# Nanobody replacements against an adenylate kinase

Our target was adenylate kinase from Candidatus Niyogibacteria, or possibly one domain of it. The site combined a helix, an adjacent strand and loops, with many charged side chains.

Target sequence: MKSRIVVAVFMGLSGSGKDTQVVLLKEFLEKKHGLGSVLYVYTGEVLRNMIKRGLYLSKLTDEKVMRVGAKAPDFLAIWSWTHEIIEHFTGKEHLLFSSSPRTEIEARVMDDLVDFLGISPYYPIFLKVERDEAFRRLKERGRADDTDEVINNRLDFFEVHVGPAVEYYRTKSLNRLIEIDGNSRDPQKIHQNILKALGFENK

Starting nanobody, 117 residues: EVQLVESGGGLVQPGGSLRLSCVGSGRTSRIIVMGWYRQAPGQEPEFLARILLDGDIYYADSVKGRFTISRDLAKSTVYLQMDYLKPEDTAVYYCNAEEDDGTPLAWGQGTQVTVSS

This is the structural model for those sequences.
Amino acid sequence: MKSRIVVAVFMGLSGSGKDTQVVLLKEFLEKKHGLGSVLYVYTGEVLRNMIKRGLYLSKLTDEKVMRVGAKAPDFLAIWSWTHEIIEHFTGKEHLLFSSSPRTEIEARVMDDLVDFLGISPYYPIFLKVERDEAFRRLKERGRADDTDEVINNRLDFFEVHVGPAVEYYRTKSLNRLIEIDGNSRDPQKIHQNILKALGFENK
Amino acid sequence: EVQLVESGGGLVQPGGSLRLSCVGSGRTSRIIVMGWYRQAPGQEPEFLARILLDGDIYYADSVKGRFTISRDLAKSTVYLQMDYLKPEDTAVYYCNAEEDDGTPLAWGQGTQVTVSS
């Protein structure tokens, strides 16, 4: 039987556990298909490497985004993950994302990429966790820099920017949103639900 | 079953630089967040910097512009470049690894940094 390529995109509130689920899915896929069979897209790493290059936009991005803690504009975020795909995707790897898309514009461009690559199915996954539960999880982890204001700003970021991307996948994209209950505190249960949704349930 | 080992600490004059390294071993594929903390005698631990799975970075205000976190994913290593060091930076420096929810997976044993003329 012919092995299929999985493209999965994880979206969720800060504190939802989406990065844990990316790591669990990556481990699962590599166990089935070998080490190196998964390309996780390190969007933040790519952007920071560009900033270190000292180009005109490197300096401007450092000034306008990094030093003031602002959201990177869509064109830089899109460049970051499309650059990684262009440089490293050979047509054989599974593709995993957990920090993109962060906006509806990014989601539309990602649909365009997946269509160009001819990959189907593509799985936009939303880990649903209630805002109050996400807040409580972030408070419980006890990081000194996680004041109530910082936490609320992160949760607001999701509602303002990522929420429209989730809604685009829910209502407009041909790549139908997969909604997974993320309120369980057992990551393995959530992982199993994700595998079932992706068609890997098993025996 | 993640183990972390810091190195690179030492004695340096004010205004000098040091680069700390933290090498991870064991089940490093499960690491979501890596970070640096420090603790001076009689004080609470202080967060300095962290790097997330995708490469996003956060710094404490007290070290912005002077400290730079970076990593080498192939070597499971995180670095802290410390520039323009002051006597107030004297402390034991620790790296840590965390899960997504901030639950500690491991702490290193620490490396001493002393800034003194």
């Amino acid at each position: 039987m012919k092995s299929r390529i999985v493209v999965a995109v994880f979206m969720g509130l800060s504190g939802s556990g989406k990065d844990t689920q990316v790591v669990l899915l990556k481990e699962f896929l590599e166990k089935k298909h070998g080490l190196g069979s998964v390309l996780y897209v390190y969007t933040g790493e790519v952007l920071r490497n560009m900033i270190k290059r000292g180009l005109y936009l490197s300096k401007l991005t450092d000034e306008k985004v990094m030093r003031v803690g602002a959201k990177a504009p869509d064109f830089l975020a899109i460049w970051s993950w499309t650059h990684e795909i262009i440089e490293h995707f050979t047509g054989k790897e599974h593709l995993l994302f957990s920090s993109s898309p962060r906006t509806e514009i990014e989601a539309r461009v990602m649909d365009d990429l997946v269509d160009f690559l001819g990959i189907s199915p593509y799985y936009p996954i939303f880990l649903k966790v209630e805002r109050d539960e996400a807040f409580r999880r972030l408070k419980e982890r006890g990081r000194a820099d996680d004041t109530d204001e910082v936490i609320n700003n992160r949760l607001d970021f999701f509602e303002v920017h990522v929420g429209p991307a989730v809604e685009y996948y829910r209502t407009k994209s041909l790549n139908r949103l997969i909604e997974i209950d993320g309120n369980s505190r057992d990551p393995q249960k959530i992982h199993q639900n994700i595998l079932k949704a992706l068609g890997f349930e098993n025996k | 079953e993640v183990q972390l080992v810091e190195s690179g600490g030492g004695l340096v004059q004010p205004g000098g630089s040091l680069r700390l390294s933290c090498v991870g071993s064991g089940r490093t594929s499960r690491i979501i967040v890596m970070g640096w903390y420090r603790q001076a005698p009689g004080q609470e631990p202080e967060f300095l910097a962290r790097i997330l799975l995708d490469g996003d970075i956060y710094y404490a205000d007290s070290v912005k512009g002077r400290f730079t976190i970076s990593r080498d994913l192939a070597k499971s290593t995180v670095y802290l470049q410390m520039d323009y060091l002051k006597p107030e930076d004297t402390a034991v420096y620790y790296c840590n690894a965390e899960e997504d929810d901030g639950t500690p997976l491991a702490w290193g044993q620490g490396t001493q940094v002393t800034v003194s003329s």

Nothing here rests on binding measurements; every structure and effect was predicted. Numbering runs sequentially along each chain, without an antibody scheme.

At the start, the binder's CDR1 lay against the target helix bearing V23 and E27, CDR2 met target Y40 through R48, and CDR3 reached target D19 and R143. In each round, a script made replacements in the best design so far, the template, and we compared the two.

## Round 1: V33D/D54R/D56G

V33D/D54R/D56G was far inferior by the score. In CDR2, D54 had packed against target Y40 and hydrogen-bonded to S99, while V33 and D56 only grazed the target. The variant could not be placed reliably. A long arginine may have crowded position 54, but these replacements could not be separated.

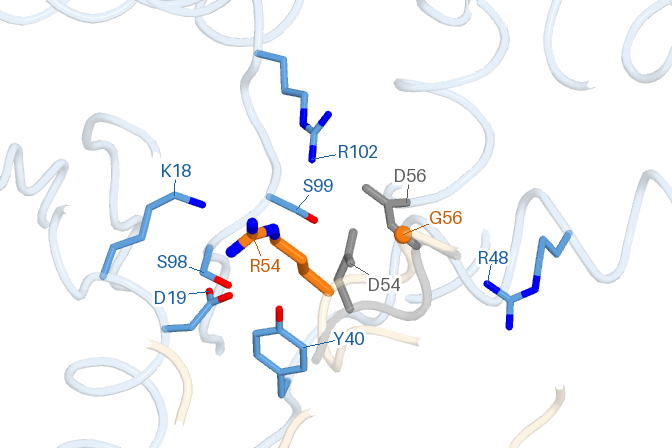
D54R and D56G overlaid on the earlier pose near target Y40, R48 and S99, with old side chains gray, new ones orange and target residues blue. Each close-up shows one of several predicted models, with close polar atoms joined by dashes; the text goes by what most predictions agree on, which may be fewer bonds.

## Round 2: E99L

E99L, in CDR3, was expected to enhance affinity and became the template. The glutamate had made no lasting contact, and the leucine only brushed target R143. Elsewhere, binder R30 gained a salt bridge to target E27. Removing a charge from this acidic loop may have helped, but the local contacts explained little.

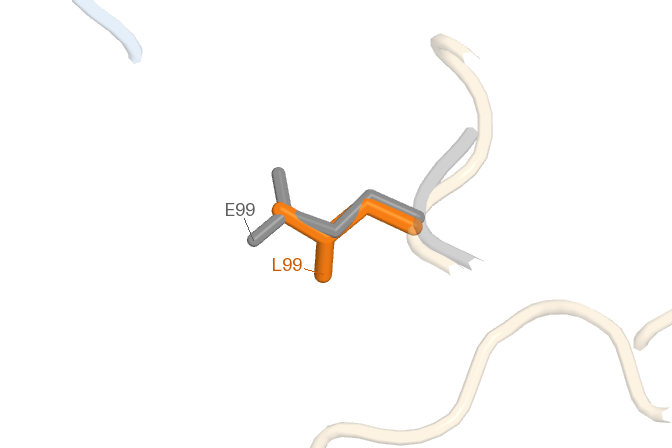
E99L, with no target residue close enough to be drawn.

## Round 3: R30L/D54N/G102I

With R30L/D54N/G102I, expected affinity fell sharply, and we kept the template. No convincing complex emerged. Leucine could not reproduce R30's salt bridge to target E27, though the variant also neutralized position 54 and enlarged G102, which had skimmed target R141 and R143.

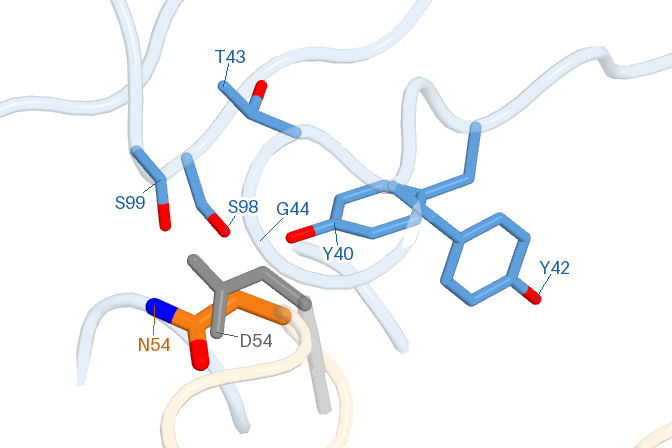
D54N overlaid on the earlier pose, near target Y40, T43, G44 and S99.

## Round 4: D54N/D101T/G102I

D54N/D101T/G102I was superior by the score, and all three replacements went forward. N54 kept the aspartate's contacts, including backbone hydrogen bonds with target G44 and E45, and added hydrogen bonds with T43. In CDR3, where D101 and G102 had hardly engaged the target, T101 hydrogen-bonded to the backbone of target R185, and I102 packed against R185 and P187.

Binder E98 also gained a salt bridge to target R141, while binder D100 traded hydrogen bonding with target T20 for packing. The gain belonged to the set, although the contrast with round 3 suggested that R30L had hurt, D101T had helped, or both.

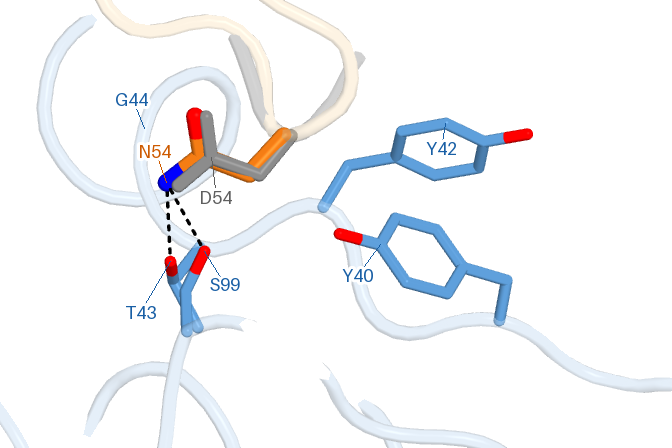
D54N beside target Y40, Y42, T43, G44 and S99.

## Round 5: N54G/I102V/L105K

N54G/I102V/L105K was expected to reduce affinity greatly. Its binding position was unresolved. Glycine removed N54's polar side chain, valine shortened the residue resting on target P187, and lysine introduced positive charge where L105 had grazed target R141. Any of these could have contributed.

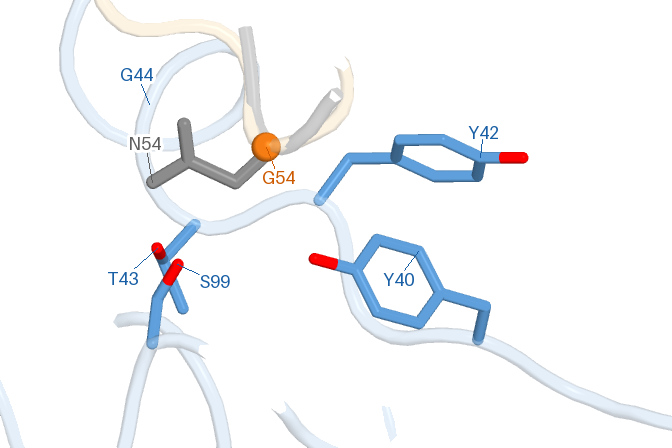
N54G overlaid on the earlier pose, near target Y40, T43 and S99.

## Round 6: R30L

R30L alone proved far inferior by the score. This CDR1 arginine had packed on target L24 and paired with E27; with leucine, no dependable pose was found. Hydrophobic packing apparently could not substitute for arginine's reach and charge, which could also account for round 3.

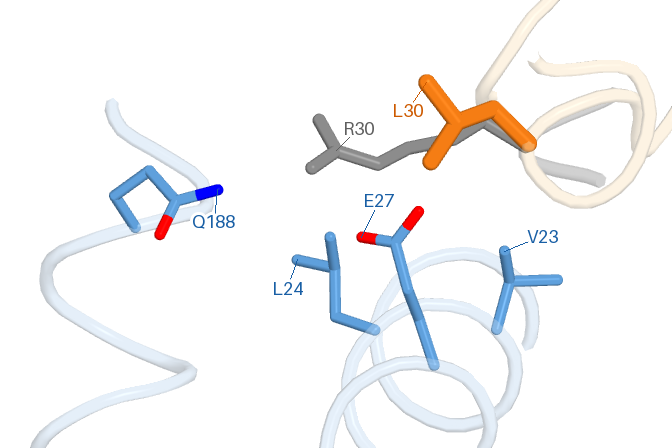
R30L near target V23, L24, E27 and Q188.

## Round 7: N54D

Reverting with N54D brought a large expected reduction in affinity. The model could no longer place the binder with confidence. Asparagine's amide can donate hydrogen bonds, whereas aspartate's carboxylate only accepts them, which may have mattered beside target T43. Earlier templates had accommodated aspartate, so the preference seemed to depend on the accompanying CDR3 replacements.

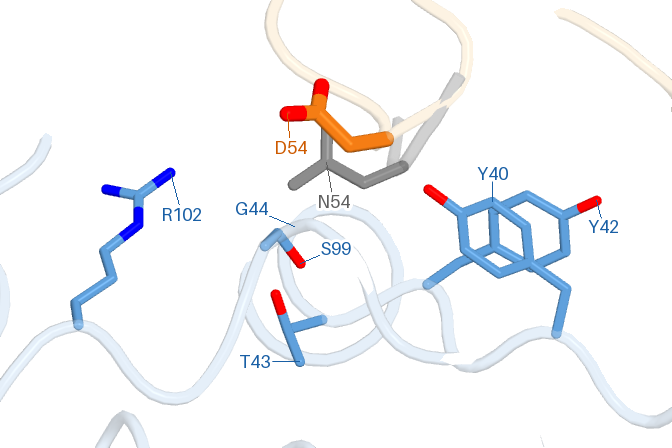
N54D near target Y40, T43, S99 and R102.

## Round 8: I51V/E98Y/T101K

The score put I51V/E98Y/T101K far below the template, and its pose was uncertain. I51 had been peripheral, but E98 had formed salt bridges with target R141 and R143, and T101 had bonded to the R185 backbone. Removing an acid and adding a base plausibly suited this arginine-rich surface poorly.

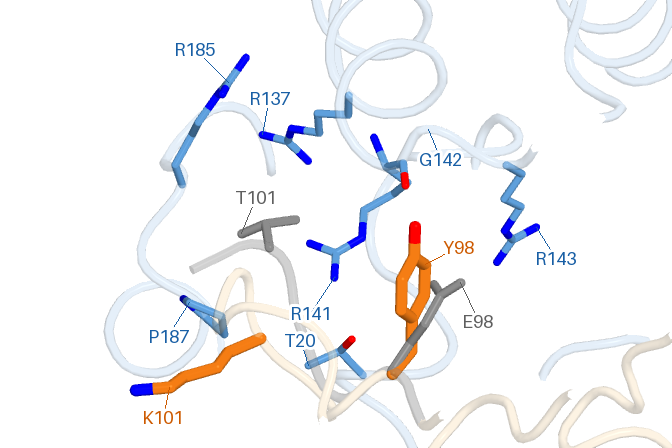
T101K and E98Y overlaid on the earlier pose, near target R141, R143 and R185.

## Round 9: I57T

I57T, in CDR2, was expected to reduce affinity substantially. Isoleucine had packed against target R48, whereas the smaller, polar threonine held no steady contact. Binder N54 also lost a hydrogen bond to target T43, suggesting that I57 helped seat the loop.

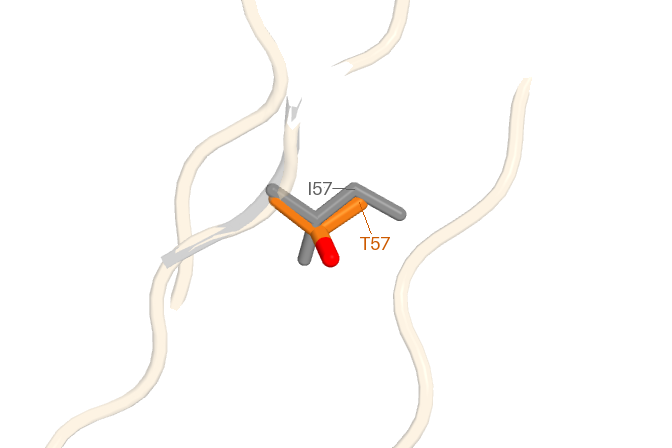
I57T with the old binder laid onto the new pose, and no target residue near enough to draw.

## Round 10: N54F

N54F came out far inferior by the score. No trustworthy complex replaced the one in which N54 bonded to target T43 and S99. Even with target Y40 nearby, a bulky ring lacking polar groups seemed a poor match.

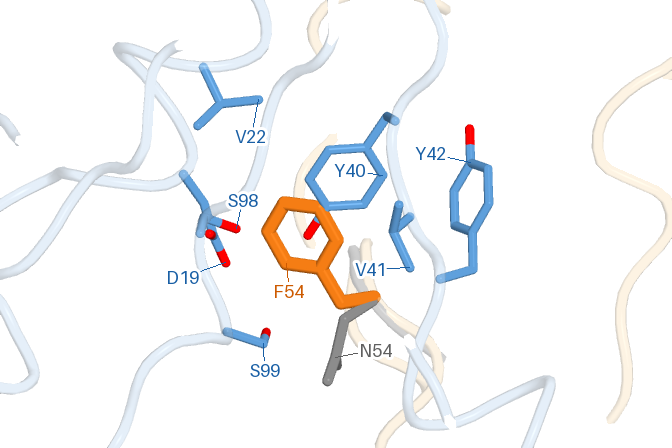
N54F overlaid on the earlier pose, near target Y40, Y42 and S99.

## Round 11: D100M

For D100M, we saw a steep drop in expected affinity. This CDR3 aspartate had packed on target T20 and P187, and the variant had no clear pose. Methionine can also pack, so the contacts left the loss unexplained; aspartate's short length or charge may have mattered.

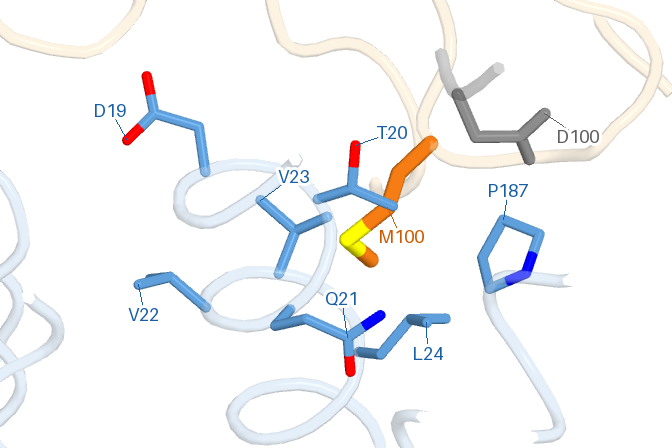
D100M overlaid on the earlier pose, near target D19, T20 and P187.

## Round 12: L52W

L52W was markedly inferior by the score. L52, in CDR2, had only brushed target R143, yet with tryptophan the binder could not be reliably positioned. Perhaps the large ring crowded the interface or disturbed the loop.

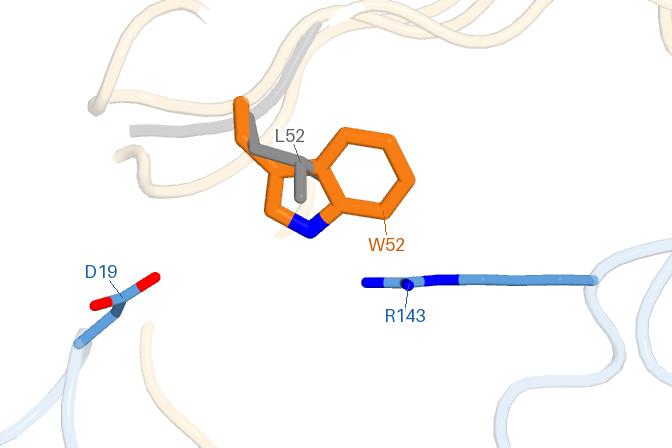
L52W overlaid on the earlier pose, near target D19 and R143.

## Round 13: N54D/L99D/T101D

N54D/L99D/T101D was expected to reduce affinity considerably and yielded no credible complex. It put acids in place of L99, which grazed target T20, and T101, which bonded to the target R185 backbone. Since N54D alone had caused a large loss, their effects remained unclear.

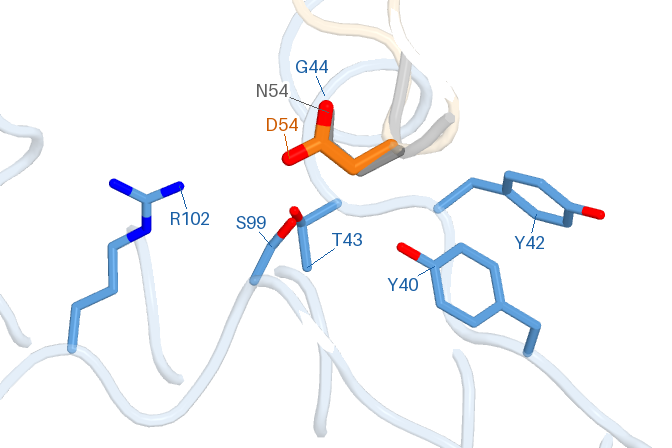
N54D overlaid on the earlier pose, near target T43, S99 and R102.

## Round 14: R30V/V33H/I57Q

By the score, R30V/V33H/I57Q was greatly inferior, with no settled pose. It removed the arginine paired with target E27 and the isoleucine against target R48, both sensitive in single replacements. We could not isolate the effect of histidine at position 33, formerly in light contact with target R143.

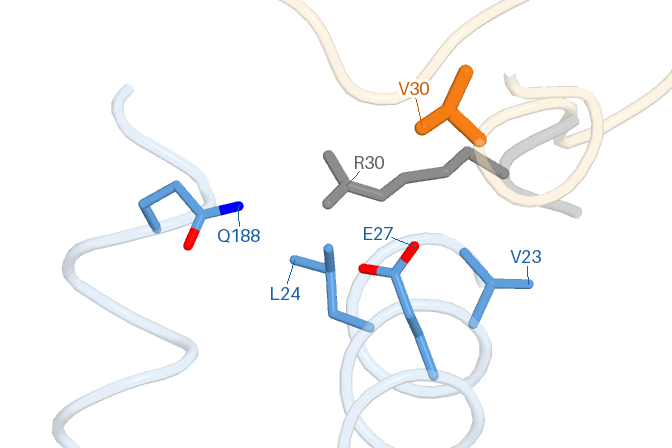
R30V overlaid on the earlier pose, near target V23, L24 and E27.

## Round 15: S29F/N54D/L99D

Expected affinity was much reduced by S29F/N54D/L99D, and the binder adopted a different pose. D54 left the hydrogen bonds around target T43 for a salt bridge with K26 and contacts with Y42. F29 lost serine's light touch on target V23 and E27, while D99 sat near the like-charged target D19. The new salt bridge evidently did not compensate.

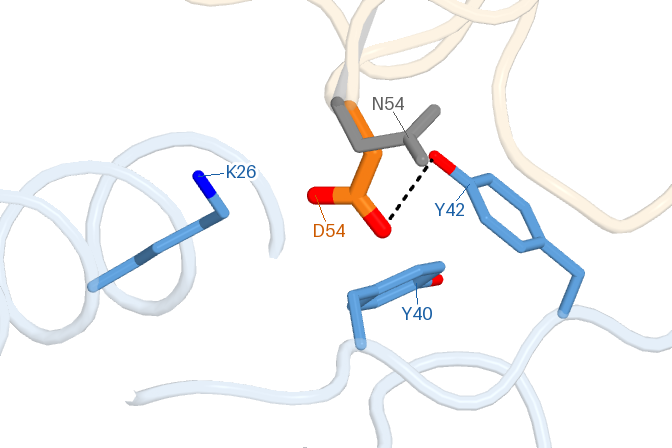
N54D with the old binder laid onto the new pose, near target K26, Y40 and Y42.

## Round 16: S29Y

S29Y, in CDR1, ranked as far inferior by the score. Serine had scarcely met target V23 and E27, but tyrosine left the pose in doubt. Those slight contacts did not explain the loss, though the ring may have been too bulky.

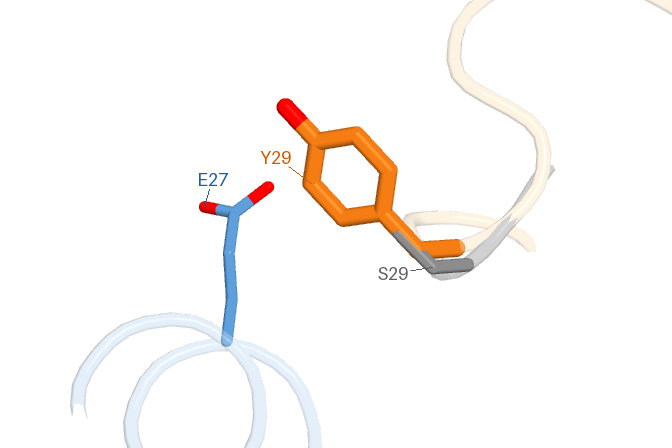
S29Y overlaid on the earlier pose, near target E27.

## Round 17: N54V

N54V was expected to reduce affinity severely. The variant had no well-defined placement. Valine is close to asparagine in size, but is branched near the backbone and has no side-chain hydrogen bonding to offer target T43 or S99, so compactness alone seemed insufficient.

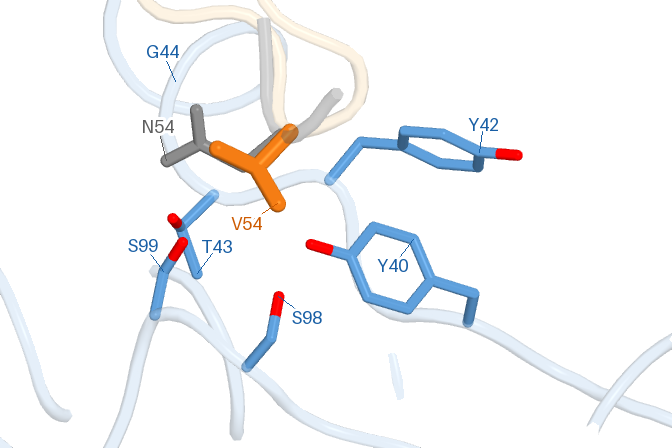
N54V overlaid on the earlier pose, near target Y40, T43 and S99.

## Round 18: S29D

S29D left the design far inferior by the score. Aspartate put negative charge beside target E27, where serine had been neutral. Binder I32 lost its packing on target V23, N54 a hydrogen bond to T43, and I102 its packing on P187. Repulsion may have shifted the binder enough to affect all three loops.

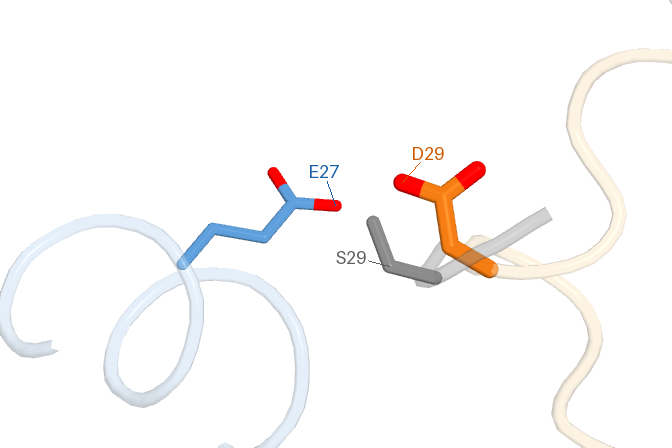
S29D beside target E27.

## The resulting design

The best design was the round 4 template, carrying D54N/E99L/D101T/G102I. It was far superior to the start by the score, with a moderately confident predicted interface.

Final sequence: EVQLVESGGGLVQPGGSLRLSCVGSGRTSRIIVMGWYRQAPGQEPEFLARILLNGDIYYADSVKGRFTISRDLAKSTVYLQMDYLKPEDTAVYYCNAELDTITPLAWGQGTQVTVSS

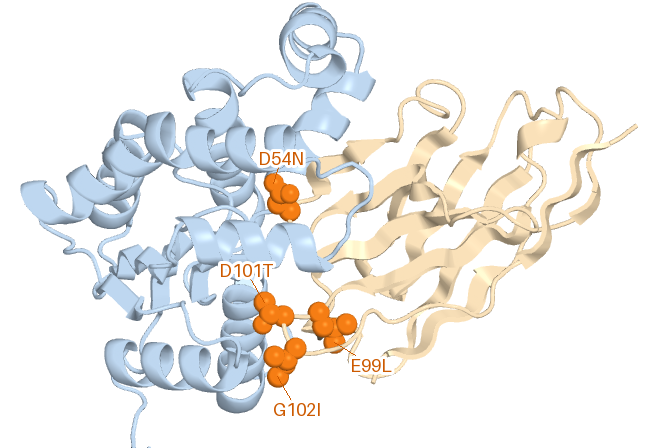
The whole final complex, with the target pale blue, the binder pale orange and side chains differing from the start as orange spheres.

## What this target wants

In CDR1, the predictions favored arginine at 30, reaching target E27, beside a small, neutral serine at 29. In CDR2, they favored asparagine at 54 for hydrogen bonds with target T43 and S99, and hydrophobic isoleucine at 57 against R48. In CDR3, they favored aspartate at 100 and leucine at 99. Acidic E98 facing target R141 and R143, polar T101 at the R185 backbone and hydrophobic I102 on P187 also suited the models, though none was tested alone.

Binder I32 and L53 packed on target V23, while binder R50 and R71 paired with target D145 and E45; these positions were never varied.

The predictions argued against aromatic or acidic replacements at 29, tryptophan at 52, methionine at 100, and losing R30, N54 or I57. Even positions with little target contact could be sensitive to size and charge.